# An antibody Fv against a Marinobacterium HMA domain

## The covered surface

The binder covered an acidic helix and the neighbouring strands and loops of its target, an HMA domain-containing protein from Marinobacterium. Every structure and binding outcome described here came from computation, not measurement.

Target sequence: MTHEYHFNLVGVSCGGCVKTIETRFAASGEVASAEFDLASKTVIVRTAASSEAIIDLIQDAGYNARLEE

Starting heavy and light variable domains: VH: QVQLQESGPGLVAPSQSLSITCTVSGFSVSDSRVNWVRQPPGKGLEWLGMISISGYTRYNSALKSRLSISKDNSKSQVFLKMNSLHTDDTARYYCARTGRGIIDYWGQGTTVTVSS VL: DIVLTQSPASLSASVGETVTITCRASGNIYKLIAWYQQKQGKSPQLLVYYNSELADGVPSRFSGSGSGTQYSLKINSLQPDDFGSYYCQHYGGEVTFGGGTKLEIK

A model of the two together, with the target as the first chain:
């Protein structure tokens, strides 16, 4: 089952931050797609994993996230 | 119900190593990140490090040469090791879970005294 | 490598008063701040997360606010049970705590 999560990103200020998160997502194999918007500091993630597992990956990259409704 | 409980040696001599075990229940260490935090007597909280769901570790940069964190998912345990102890390492040591990106549950802590 | 400067270090106030504890960050923390209460001899407990969200069971007389580098915890109508220490915490890459504020009730 694939979930769609919307996260607000924290500590993300530039494209280099997004690339770091994307690299961690790719290495995990847990993320089917991720759509970042730097202007709003958000990402839409499609995954079979839990939202907690995705937050954990973002934290491993050195940032943080809050799940939106 | 989420619980964390620390178990450590109590008294340790300087230059020796500290080993503390965090035993958890009500959640899985494969589903949540776990942090280690200490508090010297009468002083504030100091983050030591964490272990992530996937086993990635990160440490307080001032202490990382002396710290090692590991876990055993099948035993529901997280381990802290600190080498080359000094009397300044006397503190209450806590393990704490990360939920929704923040530390949300703490163990009771275990006191470690470093003294001759 | 964010440094949190928490003030005041200690504070005395009467039951019924309103107090404000401040936390200043060395750089923008984007409201990723939590507040913890620690009563004497107990472990810390989460009060506020994501700047302004109350943890389950926390009375509405506690409130967090701020943006950028300036944040505060406000406690309205102090109760005797509010005695203890308060810590702000930033949770970006590394976790960072403020130095703490000891609140004593007169």
């Amino acid at each position: 089952m694939t979930h769609e999560y919307h996260f607000n990103l924290v500590g993300v200020s530039c494209g280099g931050c997004v690339k770091t998160i994307e690299t961690r997502f790719a290495a995990s194999g847990e993320v089917a797609s991720a759509e970042f918007d730097l202007a709003s500091k958000t990402v839409i993630v499609r995954t079979a994993a839990s939202s907690e597992a995705i937050i954990d990956l973002i934290q491993d990259a050195g940032y943080n996230a809050r799940l939106e409704e | 119900q989420v619980q964390l409980q620390e178990s450590g040696p109590g008294l340790v001599a300087p230059s020796q190593s500290l080993s503390i075990t965090c035993t958890v229940s009500g959640f899985s260490v494969s589903d949540s990140r776990v942090n280690w935090v200490r508090q010297p007597p009468g002083k504030g909280l100091e983050w030591l490090g964490m272990i992530s769901i996937s086993g990635y570790t990160r440490y307080n940069s001032a202490l990382k040469s002396r710290l090692s964190i590991s876990k055993d998912n099948s035993k529901s345990q997280v381990f802290l090791k600190m080498n080359s102890l000094h009397t300044d390492d006397t503190a209450r040591y806590y393990c704490a879970r990360t939920g929704r990106g923040i530390i949300d549950y703490w163990g009771q802590g275990t006191t470690v005294t470093v003294s001759s | 490598d964010i440094v949190l400067t928490q003030s005041p270090a200690s504070l005395s106030a009467s039951v019924g008063e309103t107090v404000t504890i401040t936390c200043r960050a060395s750089g923008n923390i984007y409201k990723l701040i939590a507040w913890y209460q620690q009563k004497q001899g107990k472990s810390p407990q989460l009060l506020v997360y994501y700047n302004s969200e109350l943890a389950d069971g926390v009375p509405s007389r506690f409130s967090g606010s701020g943006s950028g580098t300036q944040y505060s915890l406000k406690i309205n109508s102090l109760q005797p049970d509010d005695f203890g220490s308060y810590y702000c915490q930033h949770y970006g890459g590394e976790v960072t705590f403020g130095g703490g504020t000891k609140l004593e009730i007169k």

Numbering runs sequentially along each chain, without an antibody numbering scheme. Binder residues are labelled heavy or light, and all others belong to the target.

In the starting model, the heavy chain lay along the helix bearing Glu52, Ala53, Asp56, Gln59 and Asp60, with heavy Arg33 forming salt bridges to both aspartates. The light chain covered Val10, Gly11, Asn64 and Arg66. Each mutant was made from the best design so far, called the current lead, and compared with it.

## The heavy and light CDR3 loops

With heavy threonine 98 changed to valine, affinity in silico fell far below that of the starting design. The threonine had only grazed Glu52 and Gln59, and the mutant gave no reliable pose. Valine is similar in shape but lacks the hydroxyl, which may have helped organise heavy CDR3.

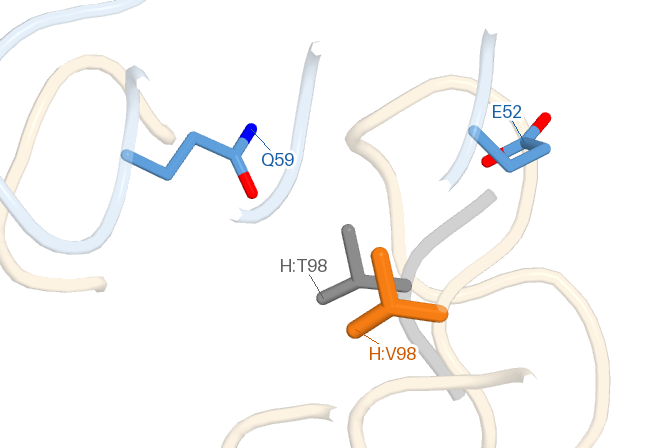
Heavy threonine 98 to valine near Glu52 and Gln59, with the old side chain gray, the new one orange and target residues blue. Only one of the repeated predictions is pictured each time, with dashes for its possible hydrogen bonds; the text follows the consensus of the predictions, so the two can differ.

Once light glycine 93 became lysine, binding was expected to stay about level with the current lead. The lysine rested against Gly62, which the glycine had hardly reached. However, light Glu53 stopped packing on Arg66 and light Tyr91 lost its backbone hydrogen bond to Asn64, perhaps cancelling any gain.

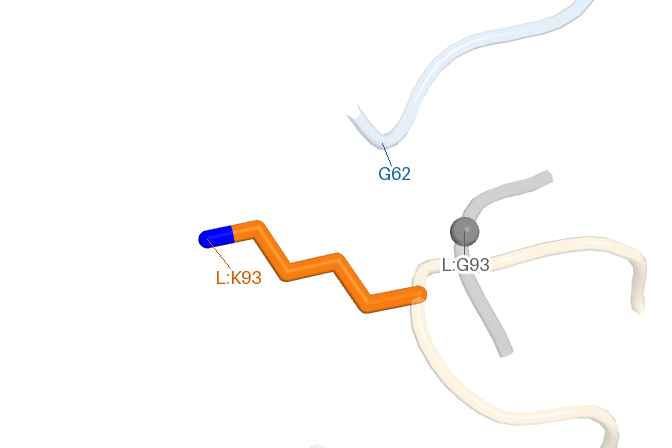
Light glycine 93 to lysine beside Gly62.

Heavy arginine 100 to methionine sharply reduced predicted target engagement. The arginine had hydrogen-bonded to Glu52 through its backbone, and the mutant could not be placed with confidence. Methionine retains that backbone, so the positive side chain may have mattered for complementing the acidic helix or shaping the loop.

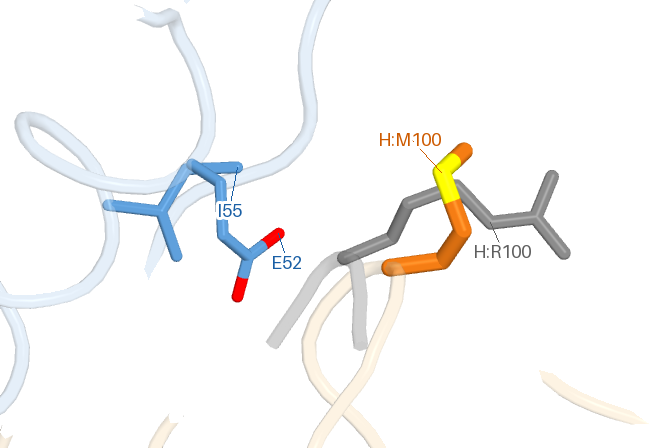
Heavy arginine 100 to methionine, laid onto the earlier pose, with Glu52 and Ile55.

The computed effect of light glycine 93 to aspartate was roughly neutral. Like the glycine, the aspartate only brushed Gly62, while light Glu53 again lost its packing on Arg66. In this lead, the position apparently accepted either charge without benefiting from it.

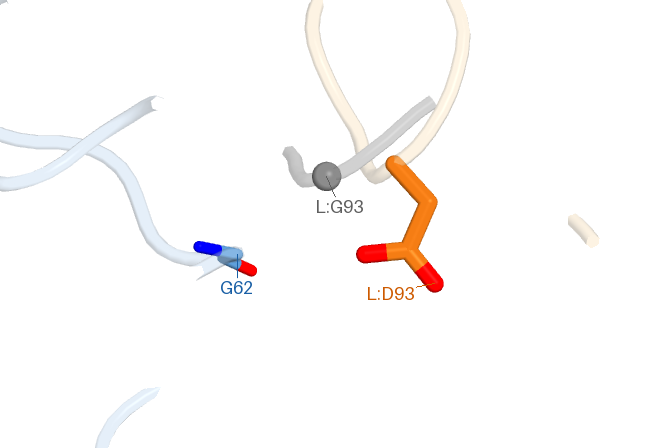
Light glycine 93 to aspartate beside Gly62.

For heavy glycine 101 to tryptophan, modelled affinity declined steeply. The glycine backbone had hydrogen-bonded to Gln59 and Asn64, and no dependable pose emerged for the mutant. Glycine lets a loop approach a surface closely, and there was probably no room for an indole ring.

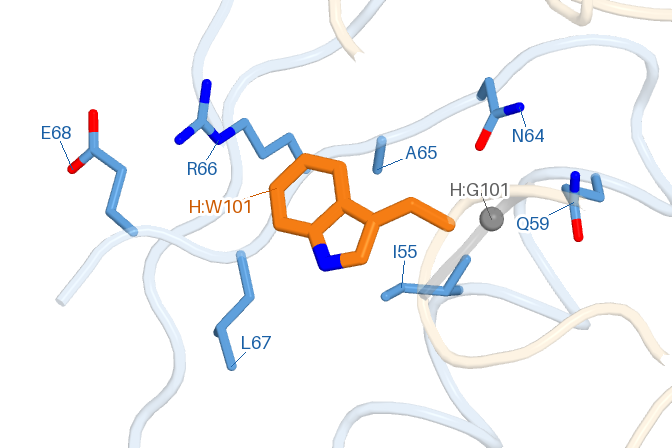
Heavy glycine 101 to tryptophan, laid onto the earlier pose, with Ile55, Gln59 and the stretch from Asn64 to Glu68.

## The light chain over the strands

When light tyrosine 50 became glutamate, binding was expected to decrease. The tyrosine had packed against Arg66 and hydrogen-bonded to the Ala65 backbone. Glutamate exchanged both contacts for a salt bridge with Arg66, and light Tyr91 lost its backbone bond to Asn64. An exposed charge pair competes with water, and may have been worth less than the ring's packing.

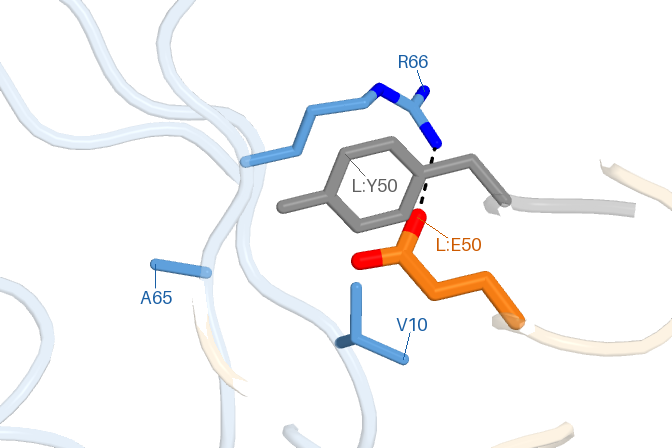
Light tyrosine 50 to glutamate with Val10, Ala65 and Arg66.

Light leucine 32 to phenylalanine improved predicted engagement, and this mutant became the current lead. Both side chains lay against Val10 and Asn64, but the broader, flat ring plausibly covered them better. The gain came even though light Tyr50 lost its hydrogen bond to Ala65.

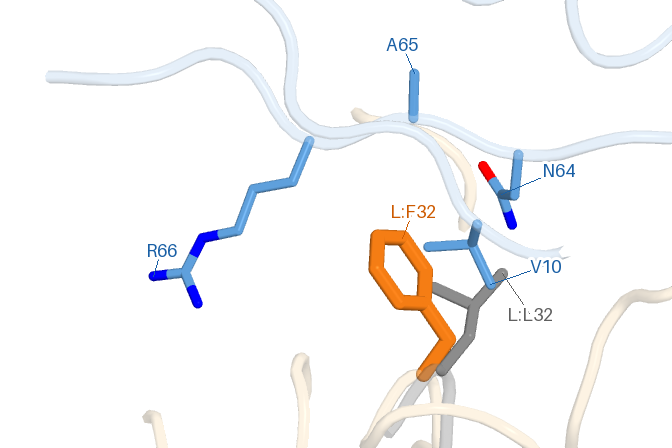
Light leucine 32 to phenylalanine with Val10, Asn64, Ala65 and Arg66.

## The acidic helix and its adjoining loop

The effect of heavy isoleucine 53 to arginine was a reduction in predicted binding. Isoleucine had packed on Glu52, Ala53 and Asp56, with a backbone hydrogen bond to Asp56. Arginine formed salt bridges with Glu30 and Asp56, packed on Ala53 and bonded to its backbone.

Its neighbours changed too. Heavy Ser52 lost a hydrogen bond to Asp60, heavy Arg33 no longer packed on Gln59, and heavy Arg100 traded its backbone bond to Glu52 for packing. The added charge pairs apparently did not make up for a disturbed fit along the helix.

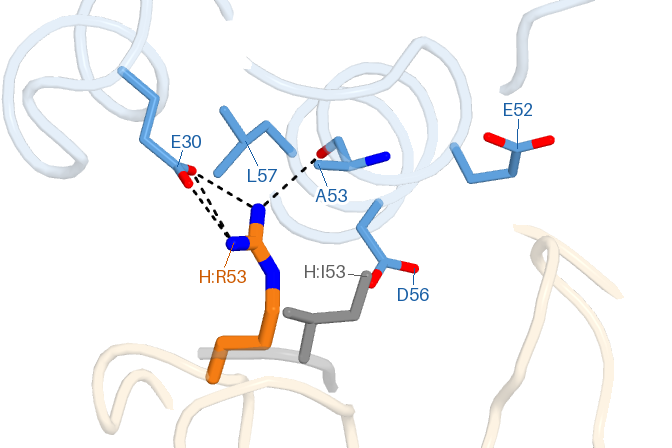
Heavy isoleucine 53 to arginine with Glu30, Glu52, Ala53, Asp56 and Leu57.

In silico, light tyrosine 91 to aspartate raised affinity, and it was carried forward alongside light Phe32. In the preceding lead, the tyrosine had packed on Gln59 and Asn64 and bonded to the Gln59 backbone. Aspartate hydrogen-bonded to the Gln59 side chain and, through its own backbone, to Asn64, although heavy Gly101 lost its bond to Gln59. A short hydrogen-bond acceptor seemed to suit these two amide-bearing residues better than a large ring.

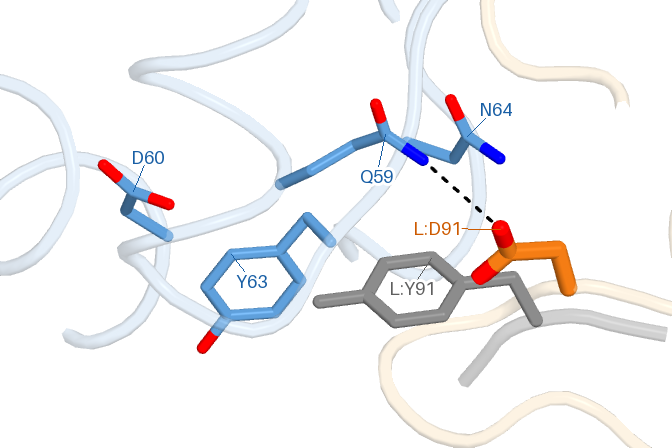
Light tyrosine 91 to aspartate with Gln59, Asp60, Tyr63 and Asn64.

With light glycine 93 changed to arginine, binding was expected to weaken relative to the current lead. The glycine had skimmed Gly62 and Tyr63, but the mutant docked in a different pose. There the arginine made a salt bridge with Glu30, packed on Gly29 and hydrogen-bonded to the backbones of Ser28 and Gly29. These contacts belonged to another arrangement and did not simply add to the existing interface.

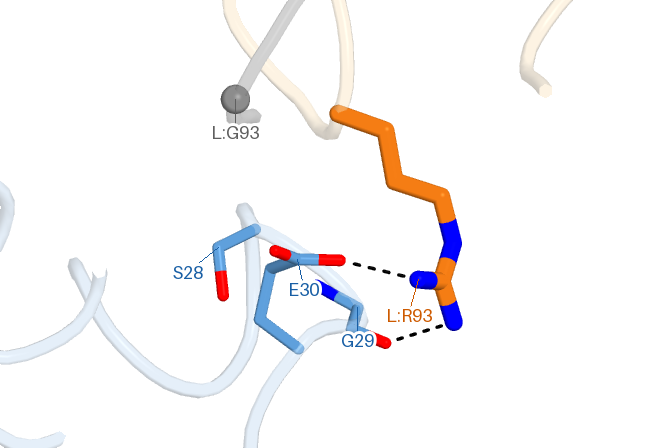
Light glycine 93 to arginine with Ser28, Gly29 and Glu30, the old binder laid onto the new pose.

Heavy arginine 58 to tyrosine greatly reduced modelled engagement. The arginine had donated a hydrogen bond to the Asp60 backbone, and the mutant had no trustworthy pose. Carbonyls at the end of a helix attract positive groups, an interaction that a neutral ring probably could not reproduce.

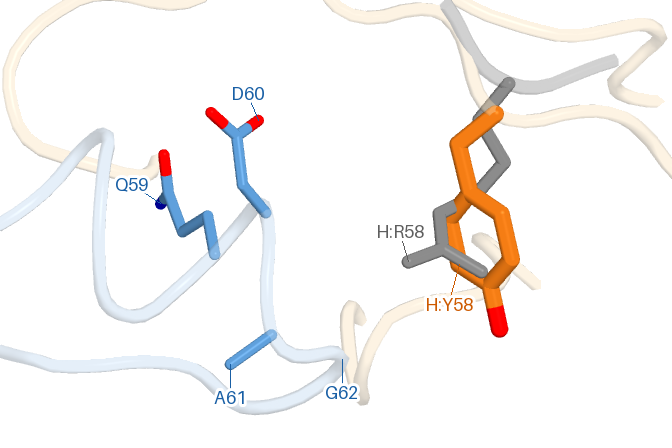
Heavy arginine 58 to tyrosine with Gln59, Asp60, Ala61 and Gly62.

The computed effect of heavy threonine 98 to aspartate was a large loss of binding. The threonine's faint contacts with Glu52 and Gln59 gave way to an uncertain pose. Since neither valine nor aspartate could replace it, the loop may have needed both threonine's branched shape and its neutral hydroxyl.

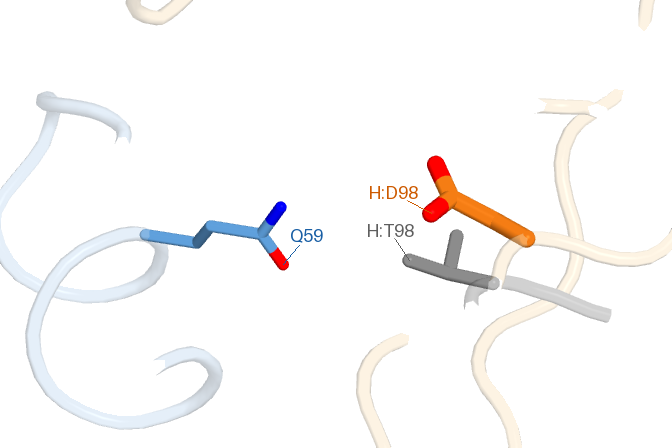
Heavy threonine 98 to aspartate near Gln59.

For light glycine 93 to serine, affinity in silico was about on par with the current lead. The pose nevertheless changed: instead of lying near Gly62 and Tyr63, the residue packed on Glu30 and shared a backbone-to-backbone hydrogen bond with Ser28. The similar outcome therefore did not mean that the interface had been preserved, and the glycine was kept.

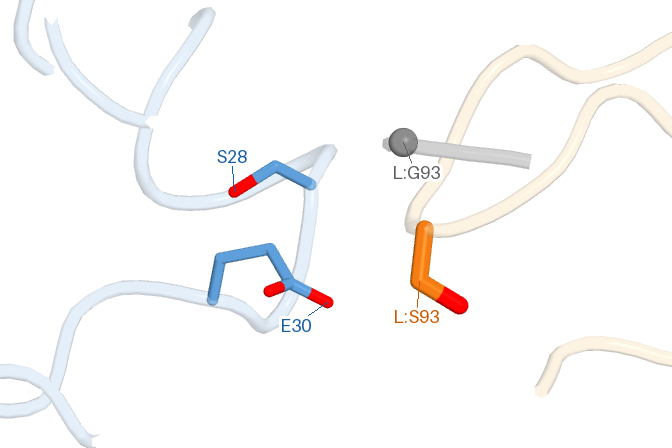
Light glycine 93 to serine with Ser28 and Glu30, the old binder laid onto the new pose.

Once heavy serine 52 became glycine, binding was expected to drop substantially. The serine had hydrogen-bonded to Asp60, whereas glycine only just reached Asp56. Heavy Arg33 also lost its bond to the Asp56 backbone, suggesting that the small hydroxyl supported a wider polar network.

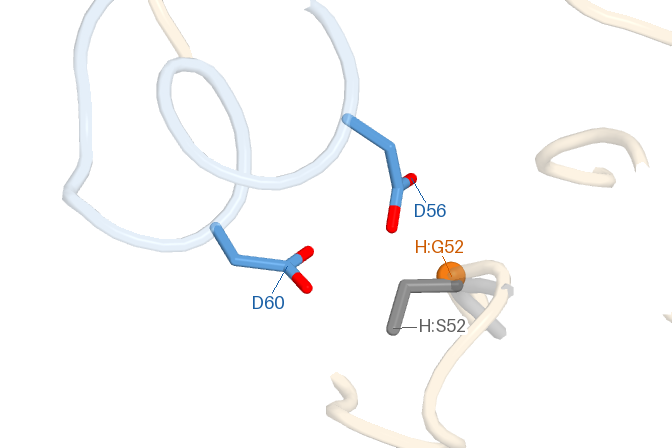
Heavy serine 52 to glycine with Asp56 and Asp60.

## The margins of the interface

Light glycine 92 to alanine improved predicted engagement and joined light Phe32 and light Asp91 in the current lead. Glycine had grazed Gly62, and alanine grazed both Gly62 and Asn64. So small a change in contact hardly explained the gain, though the methyl group may have restricted the flexibility of light CDR3.

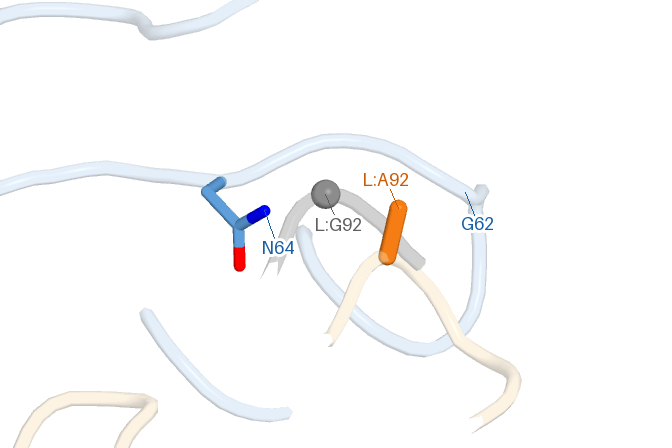
Light glycine 92 to alanine with Gly62 and Asn64.

In this new lead, the effect of light glycine 93 to arginine was a severe reduction in predicted binding. The glycine had lightly touched Gln59, and the arginine packed on Gly62. The contacts did not account for the loss. Nor was positive charge alone a convincing cause, since lysine had been tolerated here in the starting design.

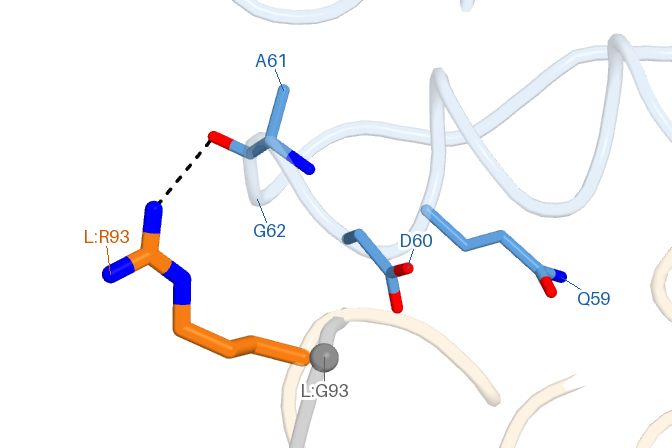
Light glycine 93 to arginine with Gln59, Asp60, Ala61 and Gly62.

Heavy valine 29 to leucine left modelled affinity about equal to that of the current lead. Neither residue of this CDR1 position kept a steady contact with the target. A conservative hydrophobic exchange away from the interface evidently mattered little, and the valine stayed.

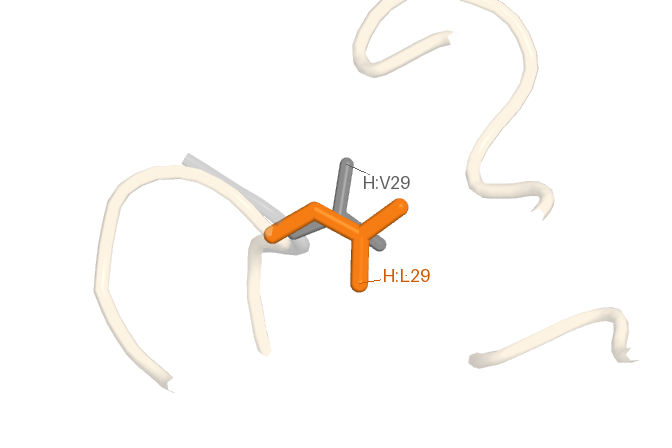
Heavy valine 29 to leucine, with no target residue close enough to be drawn.

When heavy threonine 98 to aspartate was tried in the lead containing light Ala92, binding was expected to decrease markedly. The aspartate brushed Gln59 but no longer reached Glu52. Heavy Arg33 lost its salt bridge with Asp60 and its bond to the Asp56 backbone, and light Asp91 lost its bond to Gln59. New hydrogen bonds from heavy Ser54 to Asp56 and from heavy Arg58 to Gln59 apparently did not compensate. This supported the inference that the threonine helped position its neighbours.

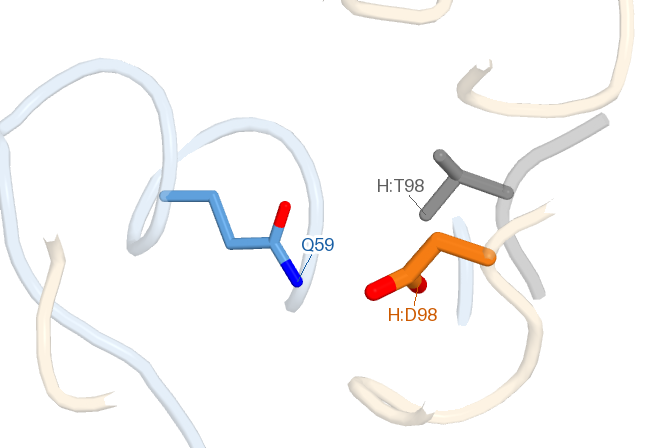
Heavy threonine 98 to aspartate near Gln59.

## The whole interface

The best design overall carried three mutations, all in the light chain: leucine 32 to phenylalanine, tyrosine 91 to aspartate and glycine 92 to alanine. It was predicted to bind far better than the starting design, and its interface was modelled with confidence.

Final heavy and light variable domains: VH: QVQLQESGPGLVAPSQSLSITCTVSGFSVSDSRVNWVRQPPGKGLEWLGMISISGYTRYNSALKSRLSISKDNSKSQVFLKMNSLHTDDTARYYCARTGRGIIDYWGQGTTVTVSS VL: DIVLTQSPASLSASVGETVTITCRASGNIYKFIAWYQQKQGKSPQLLVYYNSELADGVPSRFSGSGSGTQYSLKINSLQPDDFGSYYCQHDAGEVTFGGGTKLEIK

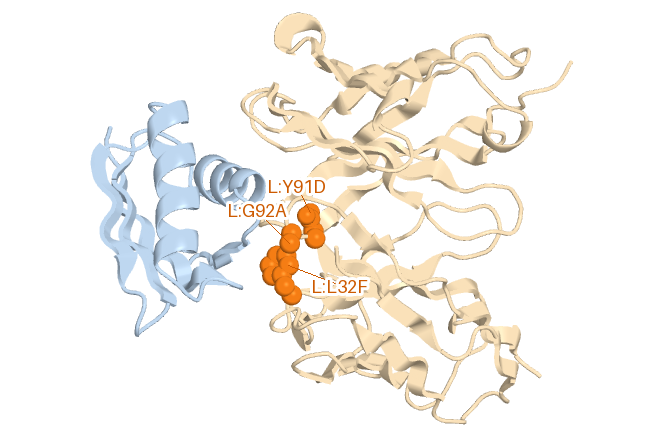
The final complex, with the target pale blue, the binder pale orange and the side chains that differ from the start as orange spheres.

Along the acidic helix, the predictions favoured keeping the heavy chain's existing chemistry. Asp56 and Asp60 were held by positive side chains at heavy Arg33 and heavy Arg58 and a small hydroxyl at heavy Ser52, while hydrophobic heavy Ile53 and aromatic heavy Tyr56 supplied packing. Heavy Arg33 and heavy Tyr56 were never mutated, so their importance was inferred from contacts alone. In heavy CDR3, the models preferred threonine at 98, arginine at 100 near Glu52, and glycine at 101 against Gln59.

Over the strands, the predictions favoured aromatic rings: light Phe32 on Val10 and Asn64, and light Tyr50 on Arg66, with the untested light Tyr30 covering Val10 and Gly11. Light CDR3 did best with short side chains, an aspartate at 91 to hydrogen-bond with Gln59 and an alanine at 92.

The predictions argued against bulk at heavy 101, arginine at light 93, and removing the hydroxyl of heavy Ser52 or heavy Thr98 or the charge of heavy Arg58 or heavy Arg100. They also discouraged trading packing for salt bridges at heavy 53 or light 50, even where an opposite charge on the target lay within reach.